Side-chain swaps in a nanobody against a DUF6093 family protein

The target, a DUF6093 family protein from Pseudonocardiaceae (possibly one domain of it): MTAQDAVMAGRRAAEALMQDTCVIRPIVGEATDPTTGVVTPVYGAPVYEGKCKLQQPKGGYPSNPDAGEHQWTLVPLFLHLPVDGSGSVEVDHHVEMTGSFDPRNVGRVLRIRSSDRKTFATATRFVVEEVAG

The starting nanobody: EVQLVESGGGLVQPGGSLRLSCTASGMISSNYAMGWYRQAPGNQRELAATITSRGLKYYADSVKGRFTISRDKNTVYLQMNSLKPEDTAVYYCHLLSDDDYGDFVHYWGQGTQVTVSS

Co-folded model of the target and the binder:
Amino acid sequence: MTAQDAVMAGRRAAEALMQDTCVIRPIVGEATDPTTGVVTPVYGAPVYEGKCKLQQPKGGYPSNPDAGEHQWTLVPLFLHLPVDGSGSVEVDHHVEMTGSFDPRNVGRVLRIRSSDRKTFATATRFVVEEVAG
Amino acid sequence: EVQLVESGGGLVQPGGSLRLSCTASGMISSNYAMGWYRQAPGNQRELAATITSRGLKYYADSVKGRFTISRDKNTVYLQMNSLKPEDTAVYYCHLLSDDDYGDFVHYWGQGTQVTVSS
């Protein structure tokens, strides 16, 4: 069995590990509340809706000990999506967490910072960050 | 570094039953999916059943109601009832683990033959 065949076969098991749900939307404009001045994004139609897995890596990324005092100020968050159906997700789209076994995750809004798309990936992985409120 | 040890295959008549088992050894994360894929000659390997470390179970439509997956510690069982000739395949134990660095890691068993034939 080739490495490609093993990865492709594993995609369904990866979906079983995706126990969260989300909706991902592009930003198509901004709206300003004429009373408060608060600016909020205006979203387009969802480009993805379904299973996902939000993960914070344990231990963070290794720092180079010889690089002085440069340290992680932010631990990256990864969002995993099924490969099938996630092809329209792009940088700067907003992710709203709509379901999780941990109810504290519901309602979190994140922004896609980058993608880590690999040929024959088990799942599509994105680096995300919390949207500042 | 995870090893999978499978057992339970064999030859059985249509309507019969078999029970597959798979034991995982080594370091396994707290979030994993473990189960069985099958591959008939000339076909792609397909998921038959999987169970997560949290007990969530998934079955292929072709086996729902006939196969039951269960877990006892680090051993996963596939009870296969009402077997049909189309269930004939090599059955592979599979473990998919979350690693600590945000990737999925795959482990596969060597496979065990299940043959359903008169």

The site combined a helical stretch of the target, including Ala9, Ala13, Ala14 and Leu17, with strands and loops carrying Lys53, Lys58, His80 and Arg125. The nanobody's framework and all three CDR loops met the helix, while CDR3 also reached the strands. Numbering is sequential along each chain, not by an antibody scheme. All structures and outcomes here are predictions, with no experiment behind them. Each variant was built on and compared with the incumbent, the best design so far.

Tyr32→Phe, in CDR1, made no real predicted difference. Either ring only grazed the target's Leu17, so the hydroxyl seemed dispensable. The starting design remained the incumbent.

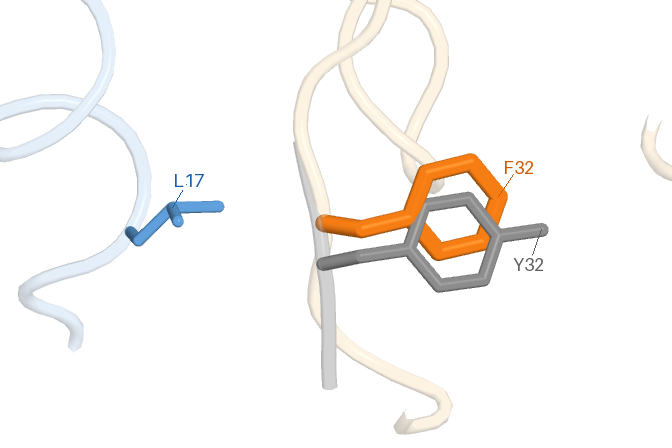
Tyr32→Phe beside the target's Leu17, with the old side chain gray, the new one orange and target residues blue. Here and below, any dashes link polar atoms that lie close in one sampled model; the text follows the consensus of the predictions, so the two can differ.

Arg54→Gln, in CDR2, left the score about level. Arginine had rested against the target's Gln19 and Phe101; glutamine kept the Phe101 contact and hydrogen-bonded to Gln19. The positive charge appeared unnecessary, but the swap was not kept.

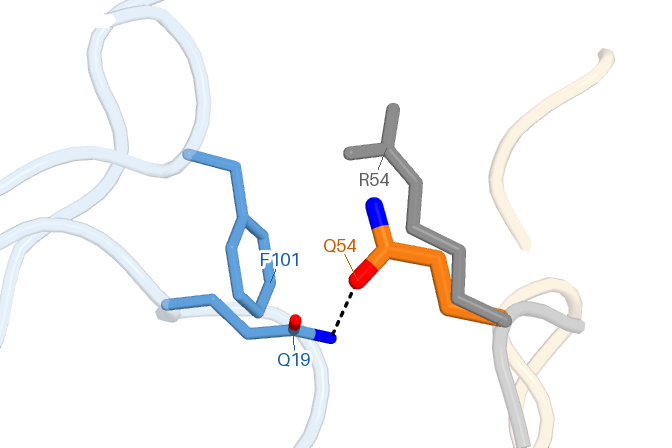
Arg54→Gln with the target's Gln19 and Phe101.

Asp98→Leu, in CDR3, was a predicted gain. It gave up a salt bridge to the target's Lys53 and lay against Gln55 and His80 instead. The binder's Leu96 also reached the target's Thr122, and its Tyr101 reached Lys58. Burying a carboxylate means stripping away water, so a nonpolar side chain may have suited this spot better than an ion pair. This variant became the incumbent.

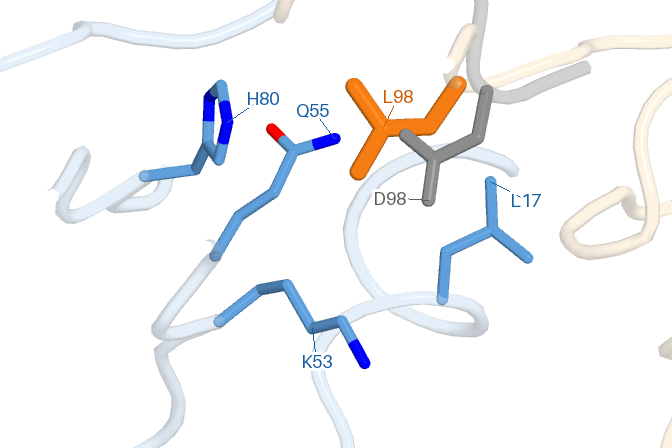
Asp98→Leu among the target's Leu17, Lys53, Gln55 and His80.

Gly102→Gln, also in CDR3, was expected to hurt badly. Glycine had hydrogen-bonded through its backbone to the target's Arg125, but the variant could not be placed reliably on the target. Perhaps there was no room for a side chain, or the loop needed backbone angles that favor glycine. The swap was dropped.

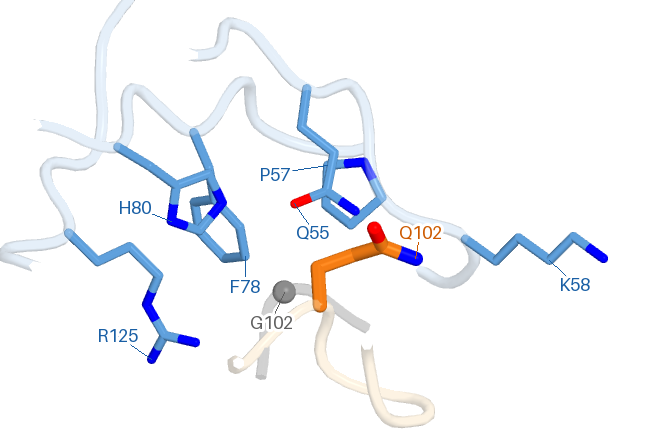
Gly102→Gln laid onto the earlier design's pose, near the target's Gln55, Pro57, Lys58, Phe78, His80 and Arg125.

With Ala33→Val, in CDR1, the predicted effect was neutral. The larger side chain touched the target's Ala13 as well as Leu17, but the binder's Thr52 lost its contacts with Ala16 and Leu17. The changes may have cancelled out, and alanine stayed.

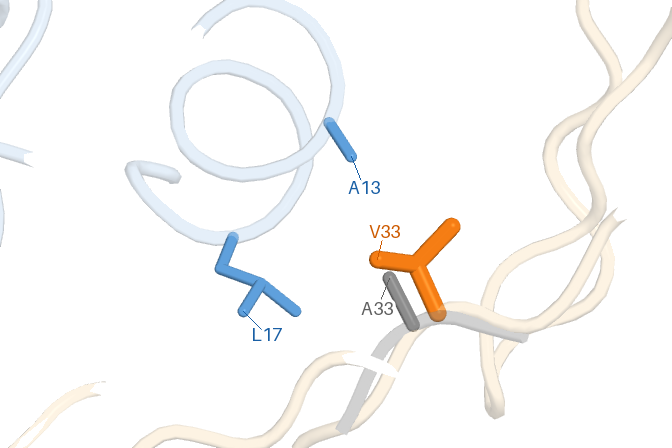
Ala33→Val against the target's Ala13 and Leu17.

With Arg54→Gln/Phe104→Trp, the modelled interface improved. In CDR3, Phe104 had nestled among the target's Ala14, Leu17, His80, Thr122 and Ala123. Tryptophan kept all of these, extended to Met18 and hydrogen-bonded to His80, as its ring NH allows. Gln54 bonded to the target's Gln19, replacing an arginine that had touched Phe101 but sat near the like-charged Lys53. Gln54 alone had been neutral earlier, which points toward tryptophan, though that swap was never tried by itself. Both entered the incumbent.

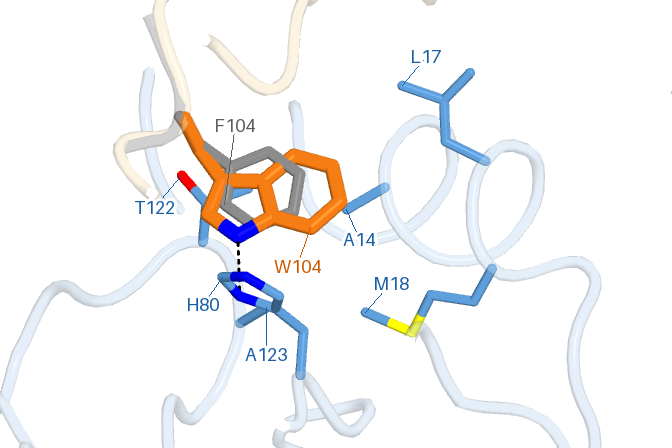
Phe104→Trp surrounded by the target's Ala14, Leu17, Met18, His80, Thr122 and Ala123.

Asp99→Asn, in CDR3, brought neither a predicted gain nor a loss. Both residues bonded to the target's Gln55 through the backbone, which probably explains why the charge mattered little. Aspartate was retained.

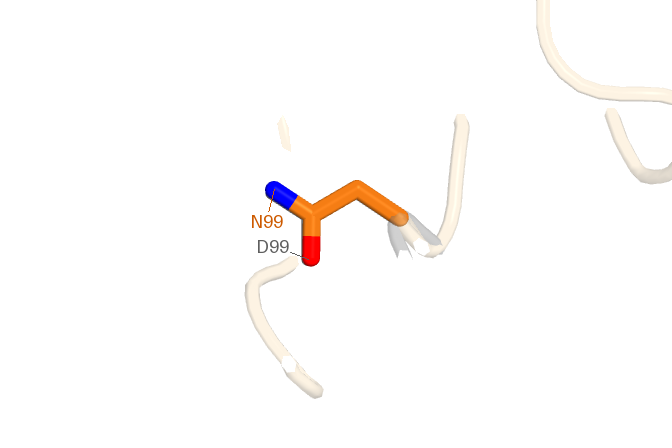
Asp99→Asn, with no target residue close enough to be drawn.

Leu98→Ile was about even by the score. In this comparison both isomers touched the target's Lys53, Gln55 and His80, suggesting that nonpolar bulk counted for more than where the chain branched. Leucine stayed.

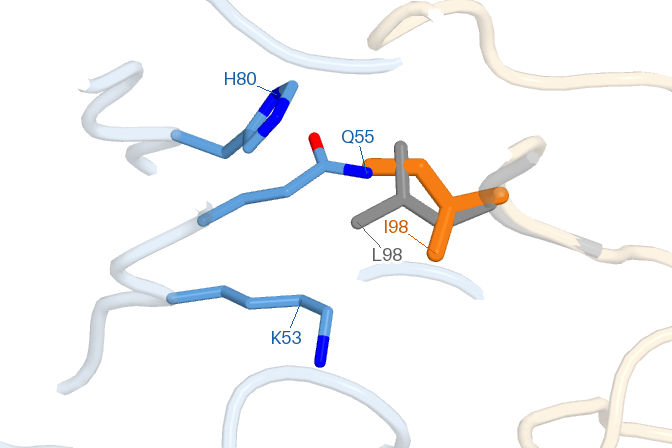
Leu98→Ile with the target's Lys53, Gln55 and His80.

Asp100→Gly/Gly102→Leu, both in CDR3, was a large predicted loss. Asp100 had held the target's Lys58 by a salt bridge, a hydrogen bond between backbones and close packing; glycine made no lasting contact. Leu102 kept the backbone bond to Arg125, but the binder's Asp103 lost its salt bridge to that arginine, Asp99 let go of Gln55, and Trp104 of Met18. New contacts from the binder's Leu56 to Gln19 and Phe101 did not compensate. Either swap could have unsettled the loop, and neither was kept.

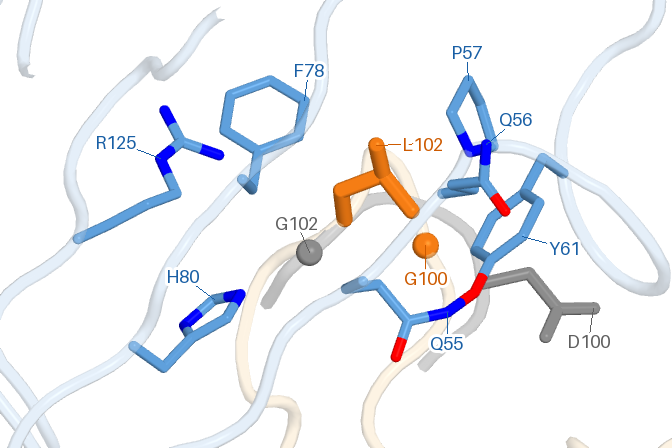
Asp100→Gly/Gly102→Leu near the target's Gln55, Gln56, Pro57, Tyr61, Phe78, His80 and Arg125.

Tyr32→Ile proved far inferior by the score. No dependable binding arrangement emerged, a result that tyrosine's marginal contact with the target's Leu17 does not explain. Since phenylalanine had been tolerated, an aromatic ring here may support the nanobody's own loop structure. The incumbent stood.

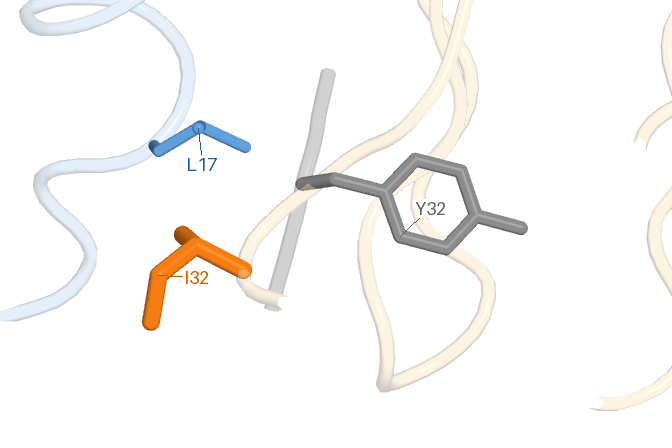
Tyr32→Ile next to the target's Leu17.

Tyr58→Ile, in CDR2, was expected to help. Tyrosine had leaned on the target's Ala16, whereas isoleucine met both Ala16 and Arg12, although the binder's Leu98 slipped away from Lys53. A compact, branched side chain may fit the helix better, lying along the nonpolar part of the arginine. This variant took over as incumbent.

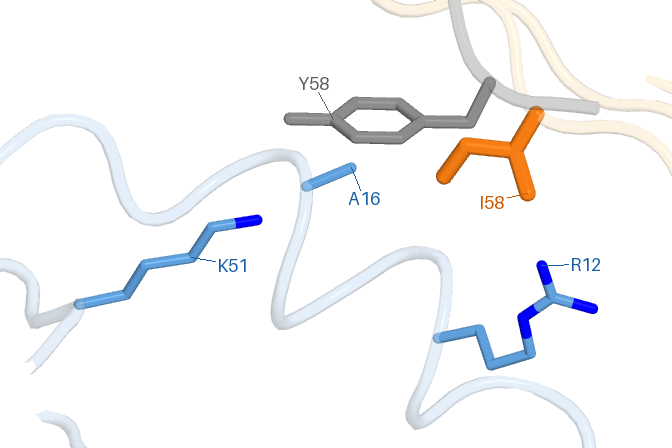
Tyr58→Ile with the target's Arg12, Ala16 and Lys51.

For Asn31→Val, in CDR1, the predicted effect was strongly negative. Asparagine had only brushed the target's Leu17 and Lys53, yet with valine the complex could not be modelled with confidence. Those faint contacts offer no explanation; valine may have disfavored the loop's shape. It was discarded.

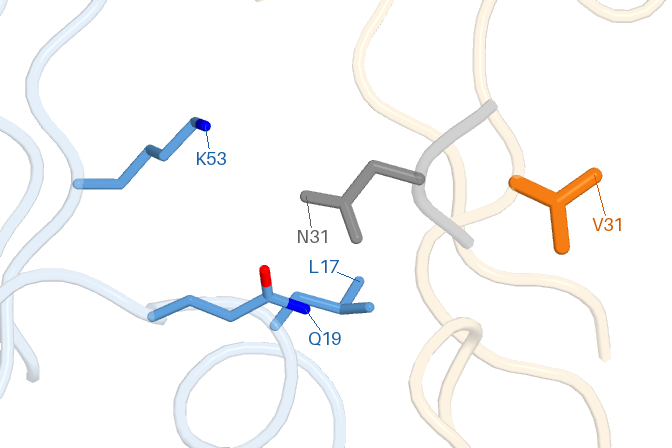
Asn31→Val laid onto the earlier design's pose, near the target's Leu17, Gln19 and Lys53.

With Tyr59→Phe/Leu98→Phe, the modelled interface deteriorated. Position 59, in CDR2, skimmed the target's Arg12 with either ring. Phe98 kept Gln55 but traded His80 for Lys53, and contacts shifted along CDR3. The binder's Asp100 gained a backbone bond to the target's Gly59 and His106 touched Gly10, while Leu96 lost Thr122, Asp99 lost Gln55 and Tyr101 lost Lys58. A ring at 98 may have been too bulky, but neither swap was tested alone. Both were dropped.

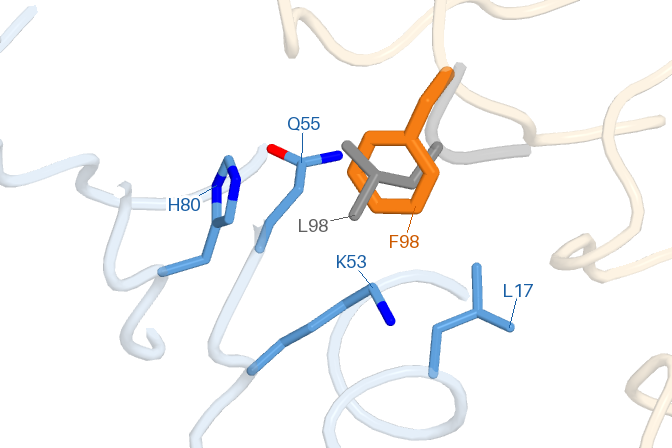
Leu98→Phe among the target's Leu17, Lys53, Gln55 and His80.

Leu98→Glu was expected to hurt severely. On paper the contacts looked attractive: where leucine had simply touched the target's Gln55 and His80, glutamate hydrogen-bonded to both and formed a salt bridge with Lys53. However, the binder's Asp99 lost Gln55, Trp104 lost Met18, and Tyr101 exchanged its Lys58 contact for a backbone bond to Arg125. As with aspartate, the cost of burying a charge may have outweighed the polar bonds. Leucine was kept.

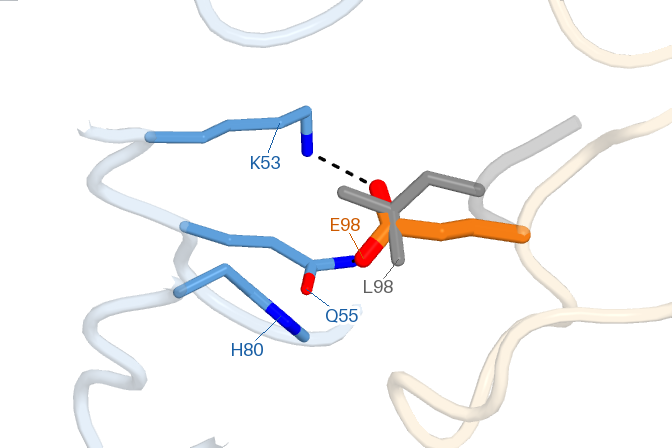
Leu98→Glu facing the target's Lys53, Gln55 and His80.

Asp99→Asn, now on the incumbent carrying Ile58, again left the prediction essentially unchanged. The backbone bond to the target's Gln55 persisted with either side chain, and the swap was not adopted.

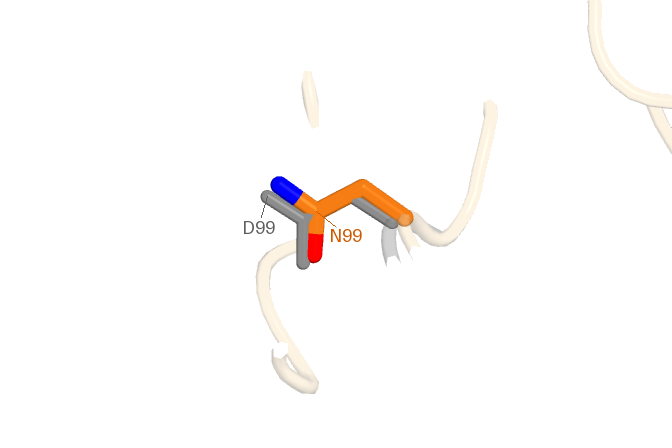
Asp99→Asn, shown without target residues because none is close enough.

The best design overall carried Arg54→Gln/Tyr58→Ile/Asp98→Leu/Phe104→Trp. It was far superior to the start by the score, and its interface was predicted with confidence.

The final sequence: EVQLVESGGGLVQPGGSLRLSCTASGMISSNYAMGWYRQAPGNQRELAATITSQGLKIYADSVKGRFTISRDKNTVYLQMNSLKPEDTAVYYCHLLSLDDYGDWVHYWGQGTQVTVSS

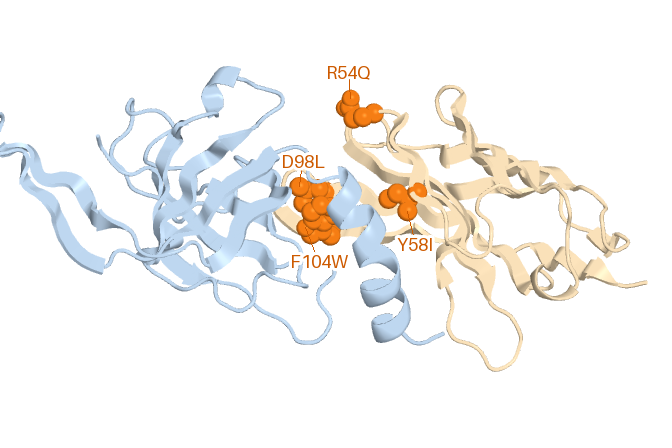
The whole final complex, with the target pale blue, the binder pale orange and the side chains that differ from the start as orange spheres.

For this target, the predictions favor nonpolar cover over the helix and the neighboring His80. That means a large aromatic at binder position 104, tryptophan in the best design, and leucine or isoleucine at 98. Along the helix, isoleucine at 58 was preferred to tyrosine, and alanine or valine served at 33. The binder's Leu96 and the framework's Tyr37, Arg45, Leu47 and Trp108 also contributed contacts, but were never varied.

The modelled polar anchors ran from the binder's Asp100 to the target's Lys58, and from Gly102 and Asp103 to Arg125. Charge appeared optional at binder positions 54 and 99. The predictions argue against an acid at 98, despite the nearby lysine, and less firmly against phenylalanine there. They also favor keeping Gly102, Asn31 and an aromatic ring at 32, since even residues that hardly met the target could be costly to replace.